# Reshaping a nanobody against ClpS

A phenylalanine sits where an acidic loop runs into a helix, giving this site an aromatic landmark beside a stretch of polar side chains. It belongs to our target, the ATP-dependent Clp protease adaptor protein ClpS from Williamwhitmania taraxaci.

Target sequence: MEDLLDELNLKQVLVLHNDEVNEFVYVVDTLVEVCDHGSLQAEQCTLITHYKGKCNVKYGSLTRLKPIKDELNRRGLQATIENSLS

Starting nanobody, 121 residues: EVQLVESGGGLVQPGGSLRLSCAASGRIFIMYLMGWFRQAPGKGRELVASIFSSSGVTYYPDSVEGRFTISRDNAKRMVYLQMNSLRAEDTAVYYCAATRGRLGGPSETYWGQGTQVTVSS

Predicted structure:
Amino acid sequence: MEDLLDELNLKQVLVLHNDEVNEFVYVVDTLVEVCDHGSLQAEQCTLITHYKGKCNVKYGSLTRLKPIKDELNRRGLQATIENSLS
Amino acid sequence: EVQLVESGGGLVQPGGSLRLSCAASGRIFIMYLMGWFRQAPGKGRELVASIFSSSGVTYYPDSVEGRFTISRDNAKRMVYLQMNSLRAEDTAVYYCAATRGRLGGPSETYWGQGTQVTVSS
């Protein structure tokens, strides 16, 4: 029997981390293109990441998030997948 | 060369309001992250508000809880901080900053001279 988080498809979260390399504009544009953010969401995530060190940018299943994480990493951003309950 | 000049500080009673202004000499470019920071006696400098000049998207730490509003007038090269419902803990020197930066990294930050805000009876 699947648990409630499986039914909601929200077990994992894609997390963007600071990297000290990528310019703000590049990060914003990349989140829009790869994570399907609107521009305001991408700008907010960029500011939160900059000031707080990290930001949750997308929720989903591992199957859904892994290709997105891999593409962010390929583009030079520091992204991980973490449990949404932690 | 970029210079930032703050004004509008002063003495105000608890619950009062002040509006700080920051005049930028030269063109602070659309892609700069503008902000206000403050430093209370014996403490480090902390972010109060920031704004992307291009989009107007803002960020505020929890400590100001919707009491402060950052805004800009790019044509006049001005950034403002409206401070409402002021409390004694808001007493600090307030600095305008302009950052051309990288995610979490070292960046070119230009600072103003600071303006004193004192909240006292």
């Amino acid at each position: 029997m699947e648990d409630l988080l499986d039914e909601l498809n929200l077990k994992q979260v894609l997390v963007l981390h600071n990297d000290e390399v990528n310019e703000f504009v590049y990060v914003v544009d990349t989140l829009v293109e790869v994570c399907d953010h609107g521009s305001l969401q991408a700008e907010q995530c960029t500011l939160i990441t900059h000031y707080k060190g990290k930001c949750n940018v997308k929720y989903g299943s591992l199957t859904r998030l892994k290709p997105i994480k891999d593409e962010l990493n390929r583009r030079g951003l520091q992204a991980t997948i973490e449990n949404s309950l932690s | 060369e970029v210079q930032l000049v703050e004004s509008g500080g002063g003495l105000v009673q608890p619950g009062g309001s002040l509006r700080l202004s920051c005049a930028a000499s030269g063109r602070i470019f659309i892609m700069y992250l503008m902000g206000w920071f403050r430093q209370a006696p014996g403490k480090g400098r902390e972010l109060v508000a920031s704004i992307f000049s291009s989009s107007g998207v803002t960020y505020y730490p929890d400590s100001v809880e919707g009491r402060f509003t950052i805004s800009r007038d790019n044509a006049k090269r001005m950034v403002y901080l409206q401070m409402n419902s002021l409390r004694a803990e808001d007493t600090a020197v307030y600095y305008c900053a302009a950052t051309r930066g990288r995610l979490g990294g070292p960046s070119e930050t230009y600072w103003g001279q600071g303006t004193q805000v004192t909240v006292s009876s």

All structures and binding effects here are computed, not measured, and may be mistaken. Numbering is sequential along each chain and follows no antibody scheme.

In the starting model, the binder's third variable loop, CDR3, lies along target residues Asn18 to Phe24, while CDR2 faces the target helix spanning Leu40 to Lys52. Each round makes substitutions in the incumbent, the best binder so far.

## Round 1: Tyr59 to Glu, Leu103 to Ser

Do Tyr59 to Glu and Leu103 to Ser weaken or strengthen the predicted grip?

Result: They weaken it, and the starting design stays.

In CDR2, Tyr59 rests against target Tyr51 and Lys52. In CDR3, Leu103 nestles among target Leu16, Asn18, Asp19, Val27, Thr49 and His50, while its backbone hydrogen-bonds to that of target Asp19, Glu20 and Asn22. The variant has no reliable placement. Both substitutions remove nonpolar surface, so either could be responsible.

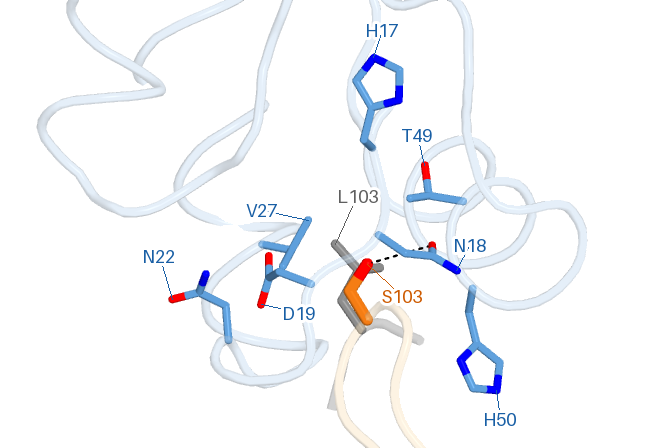
Leu103 to Ser, with the old side chain gray, the new one orange, and target residues including Val27, Thr49 and His50 blue. Throughout, dashed lines are the polar contacts of just the one model drawn; a bond that most other predictions lack is treated as absent in the text.

## Round 2: Phe52 to Leu, Thr58 to Ala, Pro106 to Val

Assume we introduce Phe52 to Leu, Thr58 to Ala and Pro106 to Val. Is binding predicted to drop?

Result: No, it is predicted to rise, and all three carry forward.

In CDR2, Phe52 touches target Phe24, Glu43 and Leu47; the smaller leucine keeps only Phe24, while neighbouring binder Ser53 gains a hydrogen bond to target Glu43. Binder position 58 remains marginal, and position 106 loses its faint contact with target Glu20. Binder Leu33 also leaves target Leu47, and binder Gly101 loses its backbone bond to target Phe24. These mixed changes do not readily explain the gain.

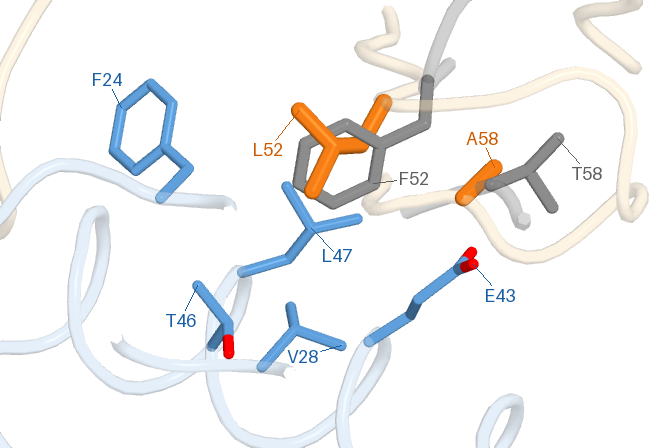
Phe52 to Leu and Thr58 to Ala, with target Phe24, Glu43 and Leu47.

## Round 3: Leu33 to Ala, Ala58 to Thr, Arg102 to Lys

Might a variant with Leu33 to Ala, Ala58 to Thr and Arg102 to Lys be expected to bind more poorly?

Result: Yes, far poorer binding is expected. The incumbent stays.

Leu33 in CDR1 touches target Phe24. Arg102 in CDR3 stretches along target Glu20 to Glu23 and hydrogen-bonds to the Val21 backbone. Alanine offers less packing surface, and lysine keeps the charge without arginine's flat, bond-rich tip. Either seems likelier to matter than restoring peripheral Thr58, but the variant's pose is too uncertain to tell.

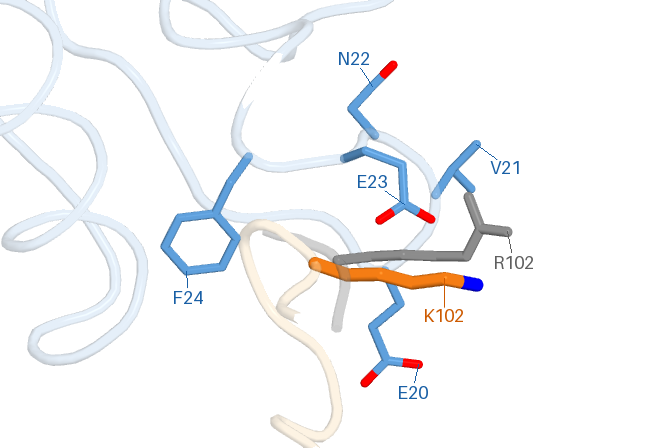
Arg102 to Lys, with target Glu20 through Phe24.

## Round 4: Gly101 to Glu, Leu103 to Arg

Do Gly101 to Glu and Leu103 to Arg weaken or strengthen the modelled association?

Result: They weaken it greatly, and neither is kept.

Binder Gly101 only grazes target Glu23 and Phe24, so glutamate would bring negative charge near an acidic residue. Arginine would put a long, charged chain into leucine's partly nonpolar pocket. Both explanations are inferences, since no dependable complex emerges.

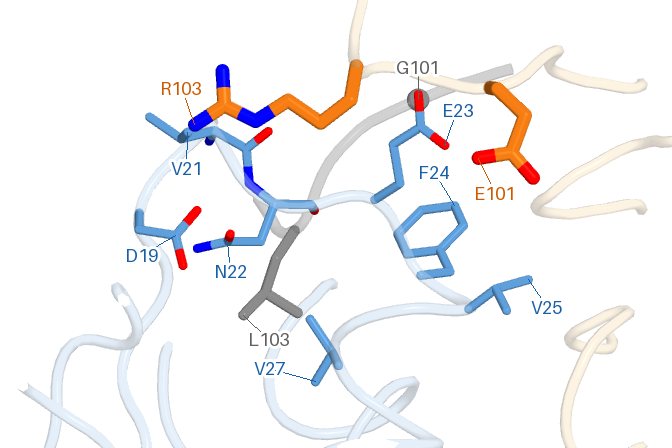
Leu103 to Arg and Gly101 to Glu, overlaid on the earlier pose, with target Glu23, Phe24 and Val27.

## Round 5: Arg102 to Lys, Gly105 to Arg

Predicted gain, loss or no change from Arg102 to Lys with Gly105 to Arg?

Result: Loss. The incumbent holds.

Lys102 still lies along target Glu20 to Asn22 and forms a salt bridge with Glu23, but lacks arginine's bond to the target's Val21 backbone. Arg105 leans on target Glu20, which glycine hardly reaches. Nearby bonds rearrange: binder Leu103 loses its backbone links to target Asp19 and Glu20 and gains one to His50, while binder Gly104 trades target His50 for Asp19. The disturbed backbone pairing may outweigh the favorable charges.

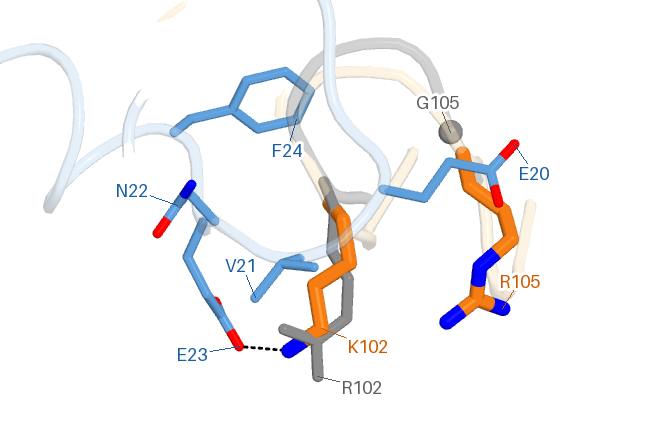
Arg102 to Lys and Gly105 to Arg, with target Glu20, Val21 and Glu23.

## Round 6: Ser53 to Tyr, Leu103 to Tyr, Gly104 to Val

Can you tell whether Ser53 to Tyr, Leu103 to Tyr and Gly104 to Val loosen or tighten the predicted grip?

Result: They loosen it sharply and are discarded.

Binder Ser53 hydrogen-bonds to target Glu43, and the backbone of binder Gly104 to target Asn18 and His50. All three substitutions add bulk at existing contacts, including the pocket around binder Leu103. Crowding could explain why the variant finds no convincing fit.

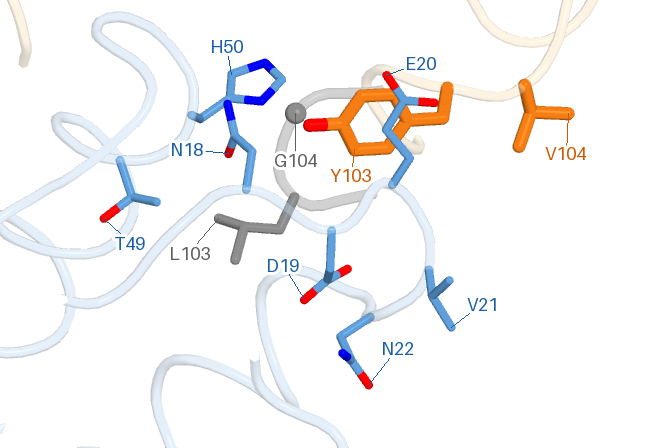
Leu103 to Tyr and Gly104 to Val, overlaid on the earlier pose, with target Asn18, Thr49 and His50.

## Round 7: Arg102 to Asn, Leu103 to Arg

Suppose we make Arg102 to Asn and Leu103 to Arg. Is binding predicted to fall?

Result: Yes, it is predicted to fall. We keep the incumbent.

Asn102 touches only Glu20 of the target loop. Arg103 lies against target Glu23, giving up leucine's pocket and backbone bonds, and binder Gly104 loses its bonds to target Asn18 and His50. An arginine one position along apparently cannot replace the original arrangement.

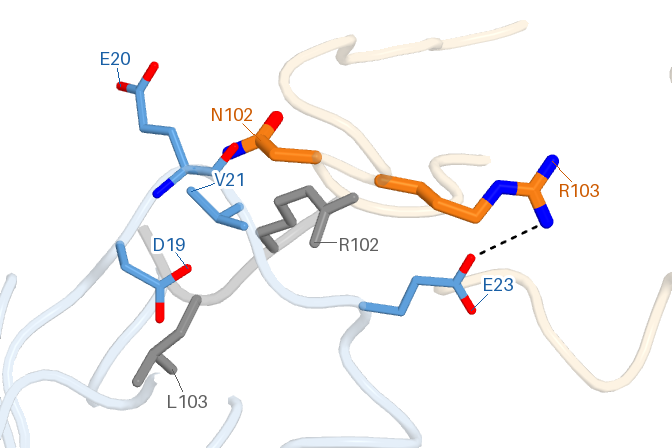
Leu103 to Arg and Arg102 to Asn, with the old binder overlaid on the new pose beside target Glu20 and Glu23.

## Round 8: Ser55 to Arg, Gly104 to Pro

Should we expect poorer binding from Ser55 to Arg with Gly104 to Pro?

Result: Yes, much poorer binding is expected, so neither stays.

Ser55 in CDR2 hydrogen-bonds to target Glu43; arginine suits that charge but may be too long. Proline restricts the backbone and removes its amide hydrogen, which could upset Gly104's bonds to target Asn18 and His50. The variant cannot be placed with confidence.

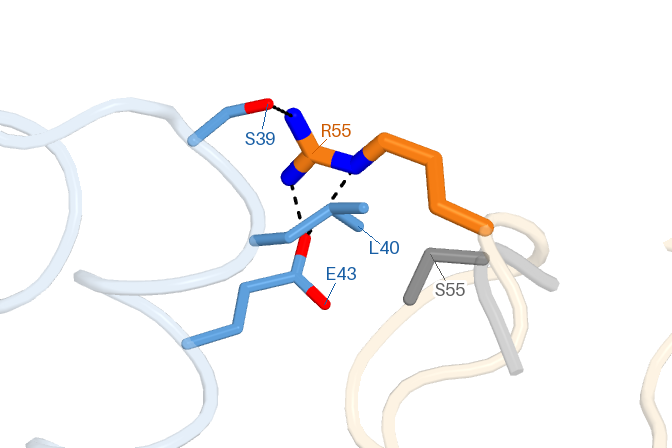
Ser55 to Arg, with target Ser39, Leu40 and Glu43.

## Round 9: Ser53 to Pro, Arg102 to Ala

Is the computed association weaker or stronger with Ser53 to Pro and Arg102 to Ala?

Result: Far weaker. The incumbent remains.

Proline removes the serine that bonds to target Glu43, and alanine is too short to follow target Glu20 to Glu23 as arginine does. No trustworthy pose results, plausibly because CDR2 and CDR3 lose support together.

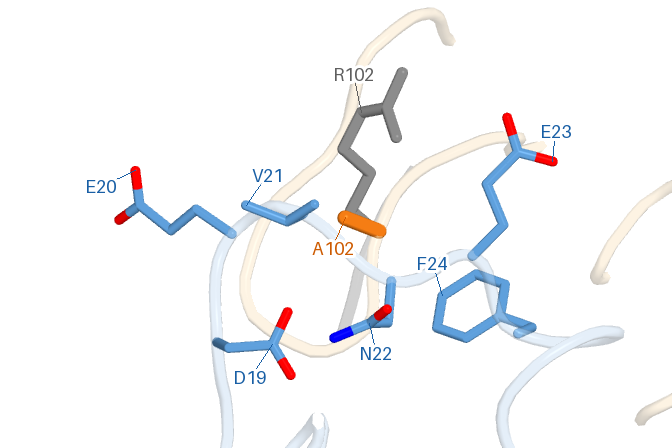
Arg102 to Ala, with target Asp19 through Phe24.

## Round 10: Ala58 to Tyr, Leu103 to Asn

Gain, loss or no change in predicted binding from Ala58 to Tyr and Leu103 to Asn?

Result: A large loss, and both are dropped.

Asparagine is near leucine's size, but its polar amide is probably a poor partner for target Val27. Tyrosine also adds a large ring where Ala58 merely brushes target Gln44 and Leu47. The binding geometry is unresolved, and we cannot separate the two effects.

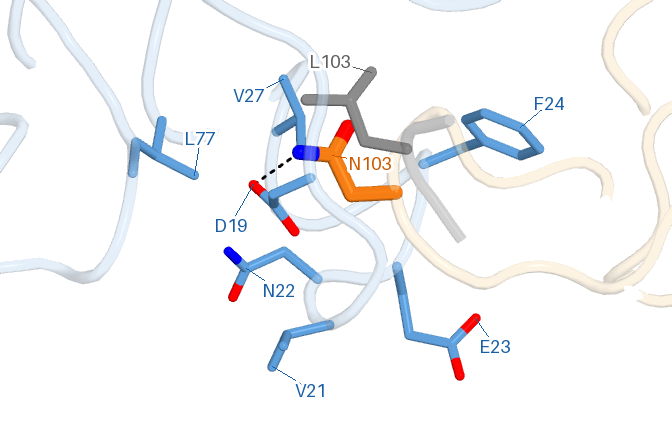
Leu103 to Asn, with target Asp19, Asn22 and Val27.

## Round 11: Gly101 to Ala, Gly105 to Arg

Would you say Gly101 to Ala and Gly105 to Arg weaken or strengthen the modelled grip?

Result: They strengthen it, and both join the incumbent.

Ala101 turns a glancing contact with target Phe24 into steady packing. Arg105 lies against target Glu20 and hydrogen-bonds to its backbone, placing positive charge by the acidic loop. Binder Leu52 now reaches target Glu43 and Leu47, and binder Arg102 gains a backbone bond to target His50 while leaving Glu20. Binder Ser53 loses its bond to target Glu43.

Arg105 also appears in round 5, which casts suspicion on Lys102 there, though neither round isolates a substitution.

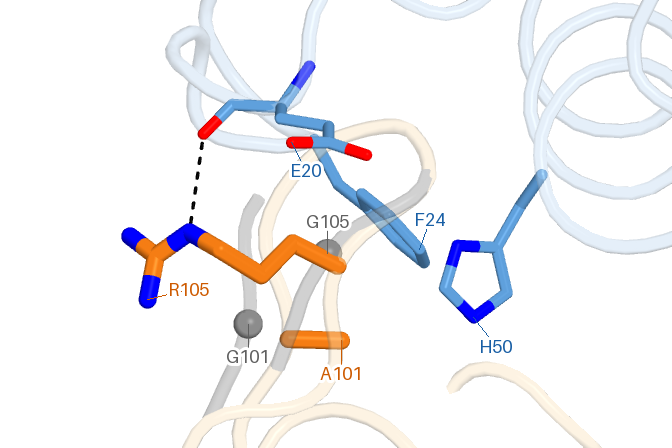
Gly105 to Arg and Gly101 to Ala, with target Glu20, Phe24 and His50.

## Round 12: Leu103 to Tyr, Arg105 to Phe

Assume Leu103 to Tyr and Arg105 to Phe are introduced. Does predicted binding drop?

Result: Yes, steeply. The incumbent is unchanged.

Tyrosine may not fit leucine's space between target Val27, Thr49 and His50. Phenylalanine offers neither arginine's charge nor a side-chain hydrogen bond for target Glu20. The model settles on no clear arrangement.

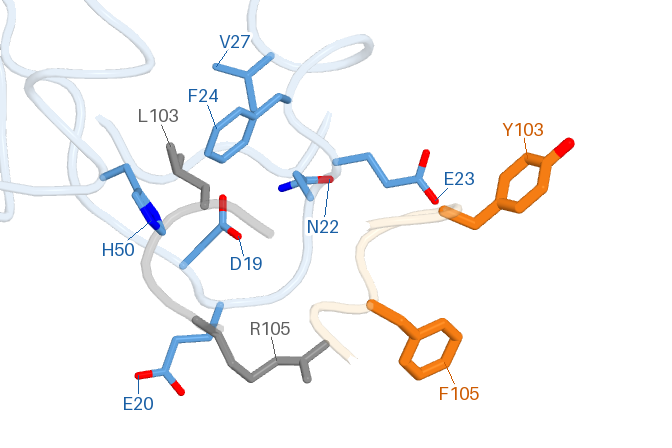
Leu103 to Tyr and Arg105 to Phe, overlaid on the earlier pose, with target Glu20, Val27 and His50.

## Round 13: Arg102 to Tyr, Leu103 to Ser

Might Arg102 to Tyr with Leu103 to Ser be expected to bind less well?

Result: Yes, far weaker binding is expected, and we retain neither.

In this incumbent, Arg102 forms a salt bridge with target Glu23, which neutral tyrosine cannot reproduce. Serine would leave much of leucine's pocket empty. Losing adjacent anchors may explain the lack of a credible pose.

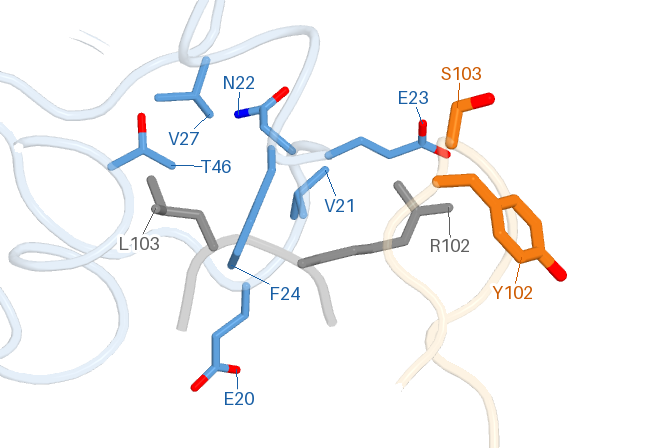
Leu103 to Ser and Arg102 to Tyr, overlaid on the earlier pose, with target Val21, Glu23 and Val27.

## Round 14: Arg102 to Lys, Thr109 to Asp

Do Arg102 to Lys and Thr109 to Asp weaken or strengthen the predicted association?

Result: They weaken it severely. The incumbent stands.

The variant's placement is uncertain. Lysine may again miss the bond to target Val21. Thr109 in CDR3 has no lasting target contact, yet aspartate there could alter the loop's shape or be repelled by the acidic target.

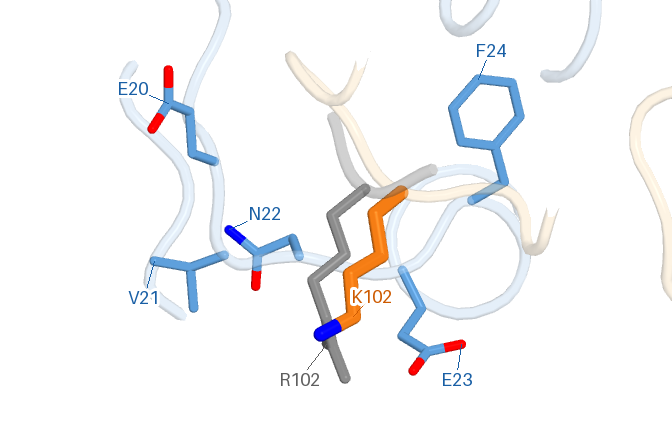
Arg102 to Lys, with target Val21, Asn22 and Glu23.

## Round 15: Tyr32 to Asp, Arg100 to Lys

Computed gain, loss or no change from Tyr32 to Asp and Arg100 to Lys?

Result: A large gain, and both carry forward.

Tyr32 in CDR1 makes no consistent target contact, whereas Asp32 sits against target Phe24. Position 100 in CDR3 has no stable contact as either arginine or lysine. Aspartate is no obvious partner for a phenyl ring, so the contacts hardly explain so large a gain. An effect on loop shape is possible, and neither substitution can claim sole credit.

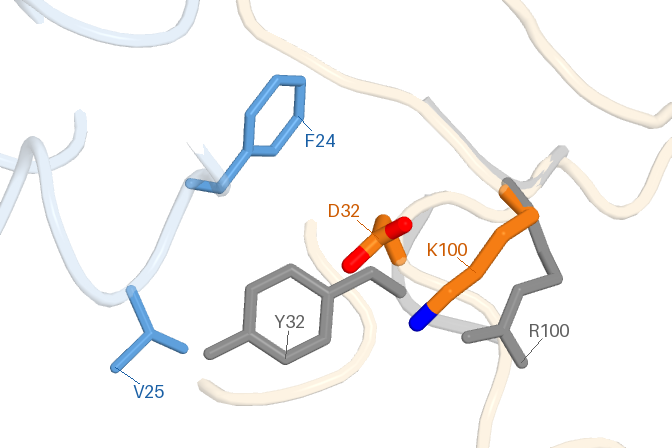
Tyr32 to Asp and Arg100 to Lys, with target Phe24 and Val25.

## Round 16: Arg102 to Thr, Leu103 to Pro

Is the predicted grip looser or tighter after Arg102 to Thr and Leu103 to Pro?

Result: Much looser, so the incumbent stays.

Threonine lacks arginine's reach and charge for target Glu23. Proline is nonpolar but cannot donate a backbone hydrogen bond, which probably disrupts Leu103's pairing with target Asp19, Glu20 and Asn22. No well-defined complex is predicted.

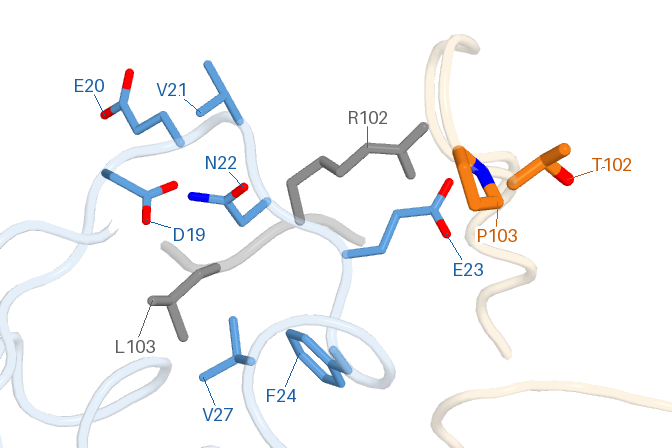
Leu103 to Pro and Arg102 to Thr, overlaid on the earlier pose, with target Asp19 through Phe24.

## Round 17: Ala58 to Thr, Ala101 to Ile, Arg102 to Lys

Suppose we combine Ala58 to Thr, Ala101 to Ile and Arg102 to Lys. Is binding predicted to decline?

Result: Yes, by a wide margin. None is adopted.

Ala58 only skims target Leu47. Branched isoleucine may crowd target Phe24 where alanine fits, and lysine at 102 once more accompanies a loss. Without a reliable pose, the blame remains unassigned.

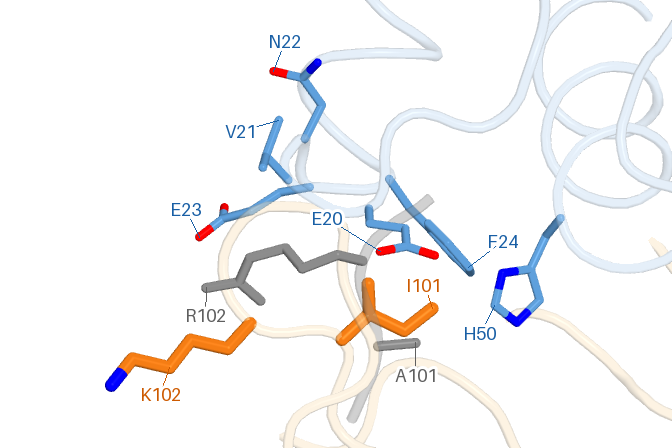
Arg102 to Lys and Ala101 to Ile, overlaid on the earlier pose, with target Val21, Glu23 and Phe24.

## Round 18: Ser55 to Gly, Arg102 to Asn, Gly104 to Tyr

Would you expect poorer binding from Ser55 to Gly, Arg102 to Asn and Gly104 to Tyr?

Result: Yes, far poorer binding is predicted, and the incumbent holds.

Glycine removes the hydroxyl facing target Glu43, asparagine cannot form the salt bridge to target Glu23, and tyrosine adds bulk where Gly104 approaches target Asn18 and His50. Any of these could account for the unresolved pose.

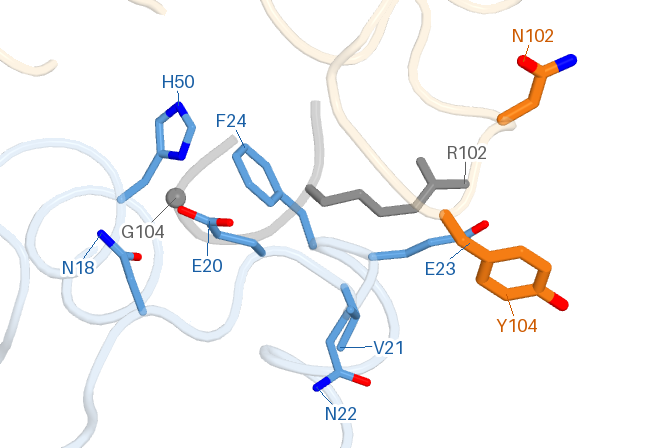
Arg102 to Asn and Gly104 to Tyr, overlaid on the earlier pose, with target Asn18, Glu23 and His50.

## What does this target want from a binder?

The best design comes from round 15, with a confidently modelled interface and far better predicted binding than the start. It carries Tyr32 to Asp, Phe52 to Leu, Thr58 to Ala, Arg100 to Lys, Gly101 to Ala, Gly105 to Arg and Pro106 to Val.

Final sequence: EVQLVESGGGLVQPGGSLRLSCAASGRIFIMDLMGWFRQAPGKGRELVASILSSSGVAYYPDSVEGRFTISRDNAKRMVYLQMNSLRAEDTAVYYCAATKARLGRVSETYWGQGTQVTVSS

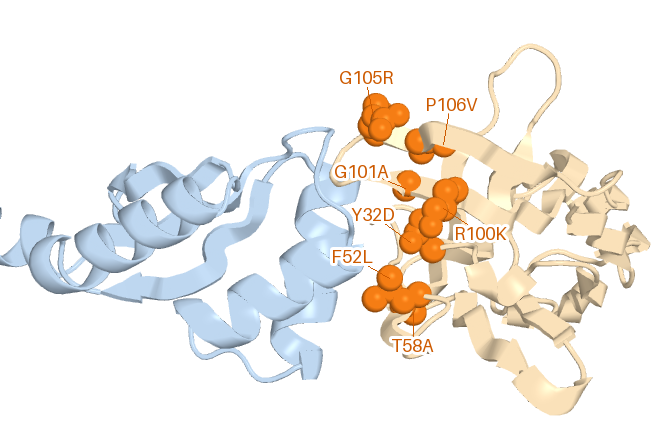
The final complex, with the target pale blue, the binder pale orange and side chains that differ from the start as orange spheres.

The predictions favor a CDR3 core of Arg102, Leu103 and Gly104: arginine for target Val21's backbone and Glu23's charge, a medium nonpolar chain for the pocket by target Val27, and glycine for a close approach to target Asn18 and His50. Every variant altering this core fares worse, although each carries multiple substitutions. On its flanks, the favored pair is small Ala101 against target Phe24 and positive Arg105 beside target Glu20.

Binder Asp32, Leu33 and Leu52 also gather around target Phe24. Along the helix, the favored design keeps small, polar Ser55 for target Glu43, nonpolar Val57 by target Leu40, and aromatic Tyr59 against target Tyr51 and Lys52. From the binder's framework, Leu47 and Ser50 meet target Tyr51, and Asp62 forms a salt bridge with target Lys52.

The predictions argue against replacing binder Arg102, even with lysine; against polar, charged, aromatic or proline residues at 103; and against bulk or rigidity at 104.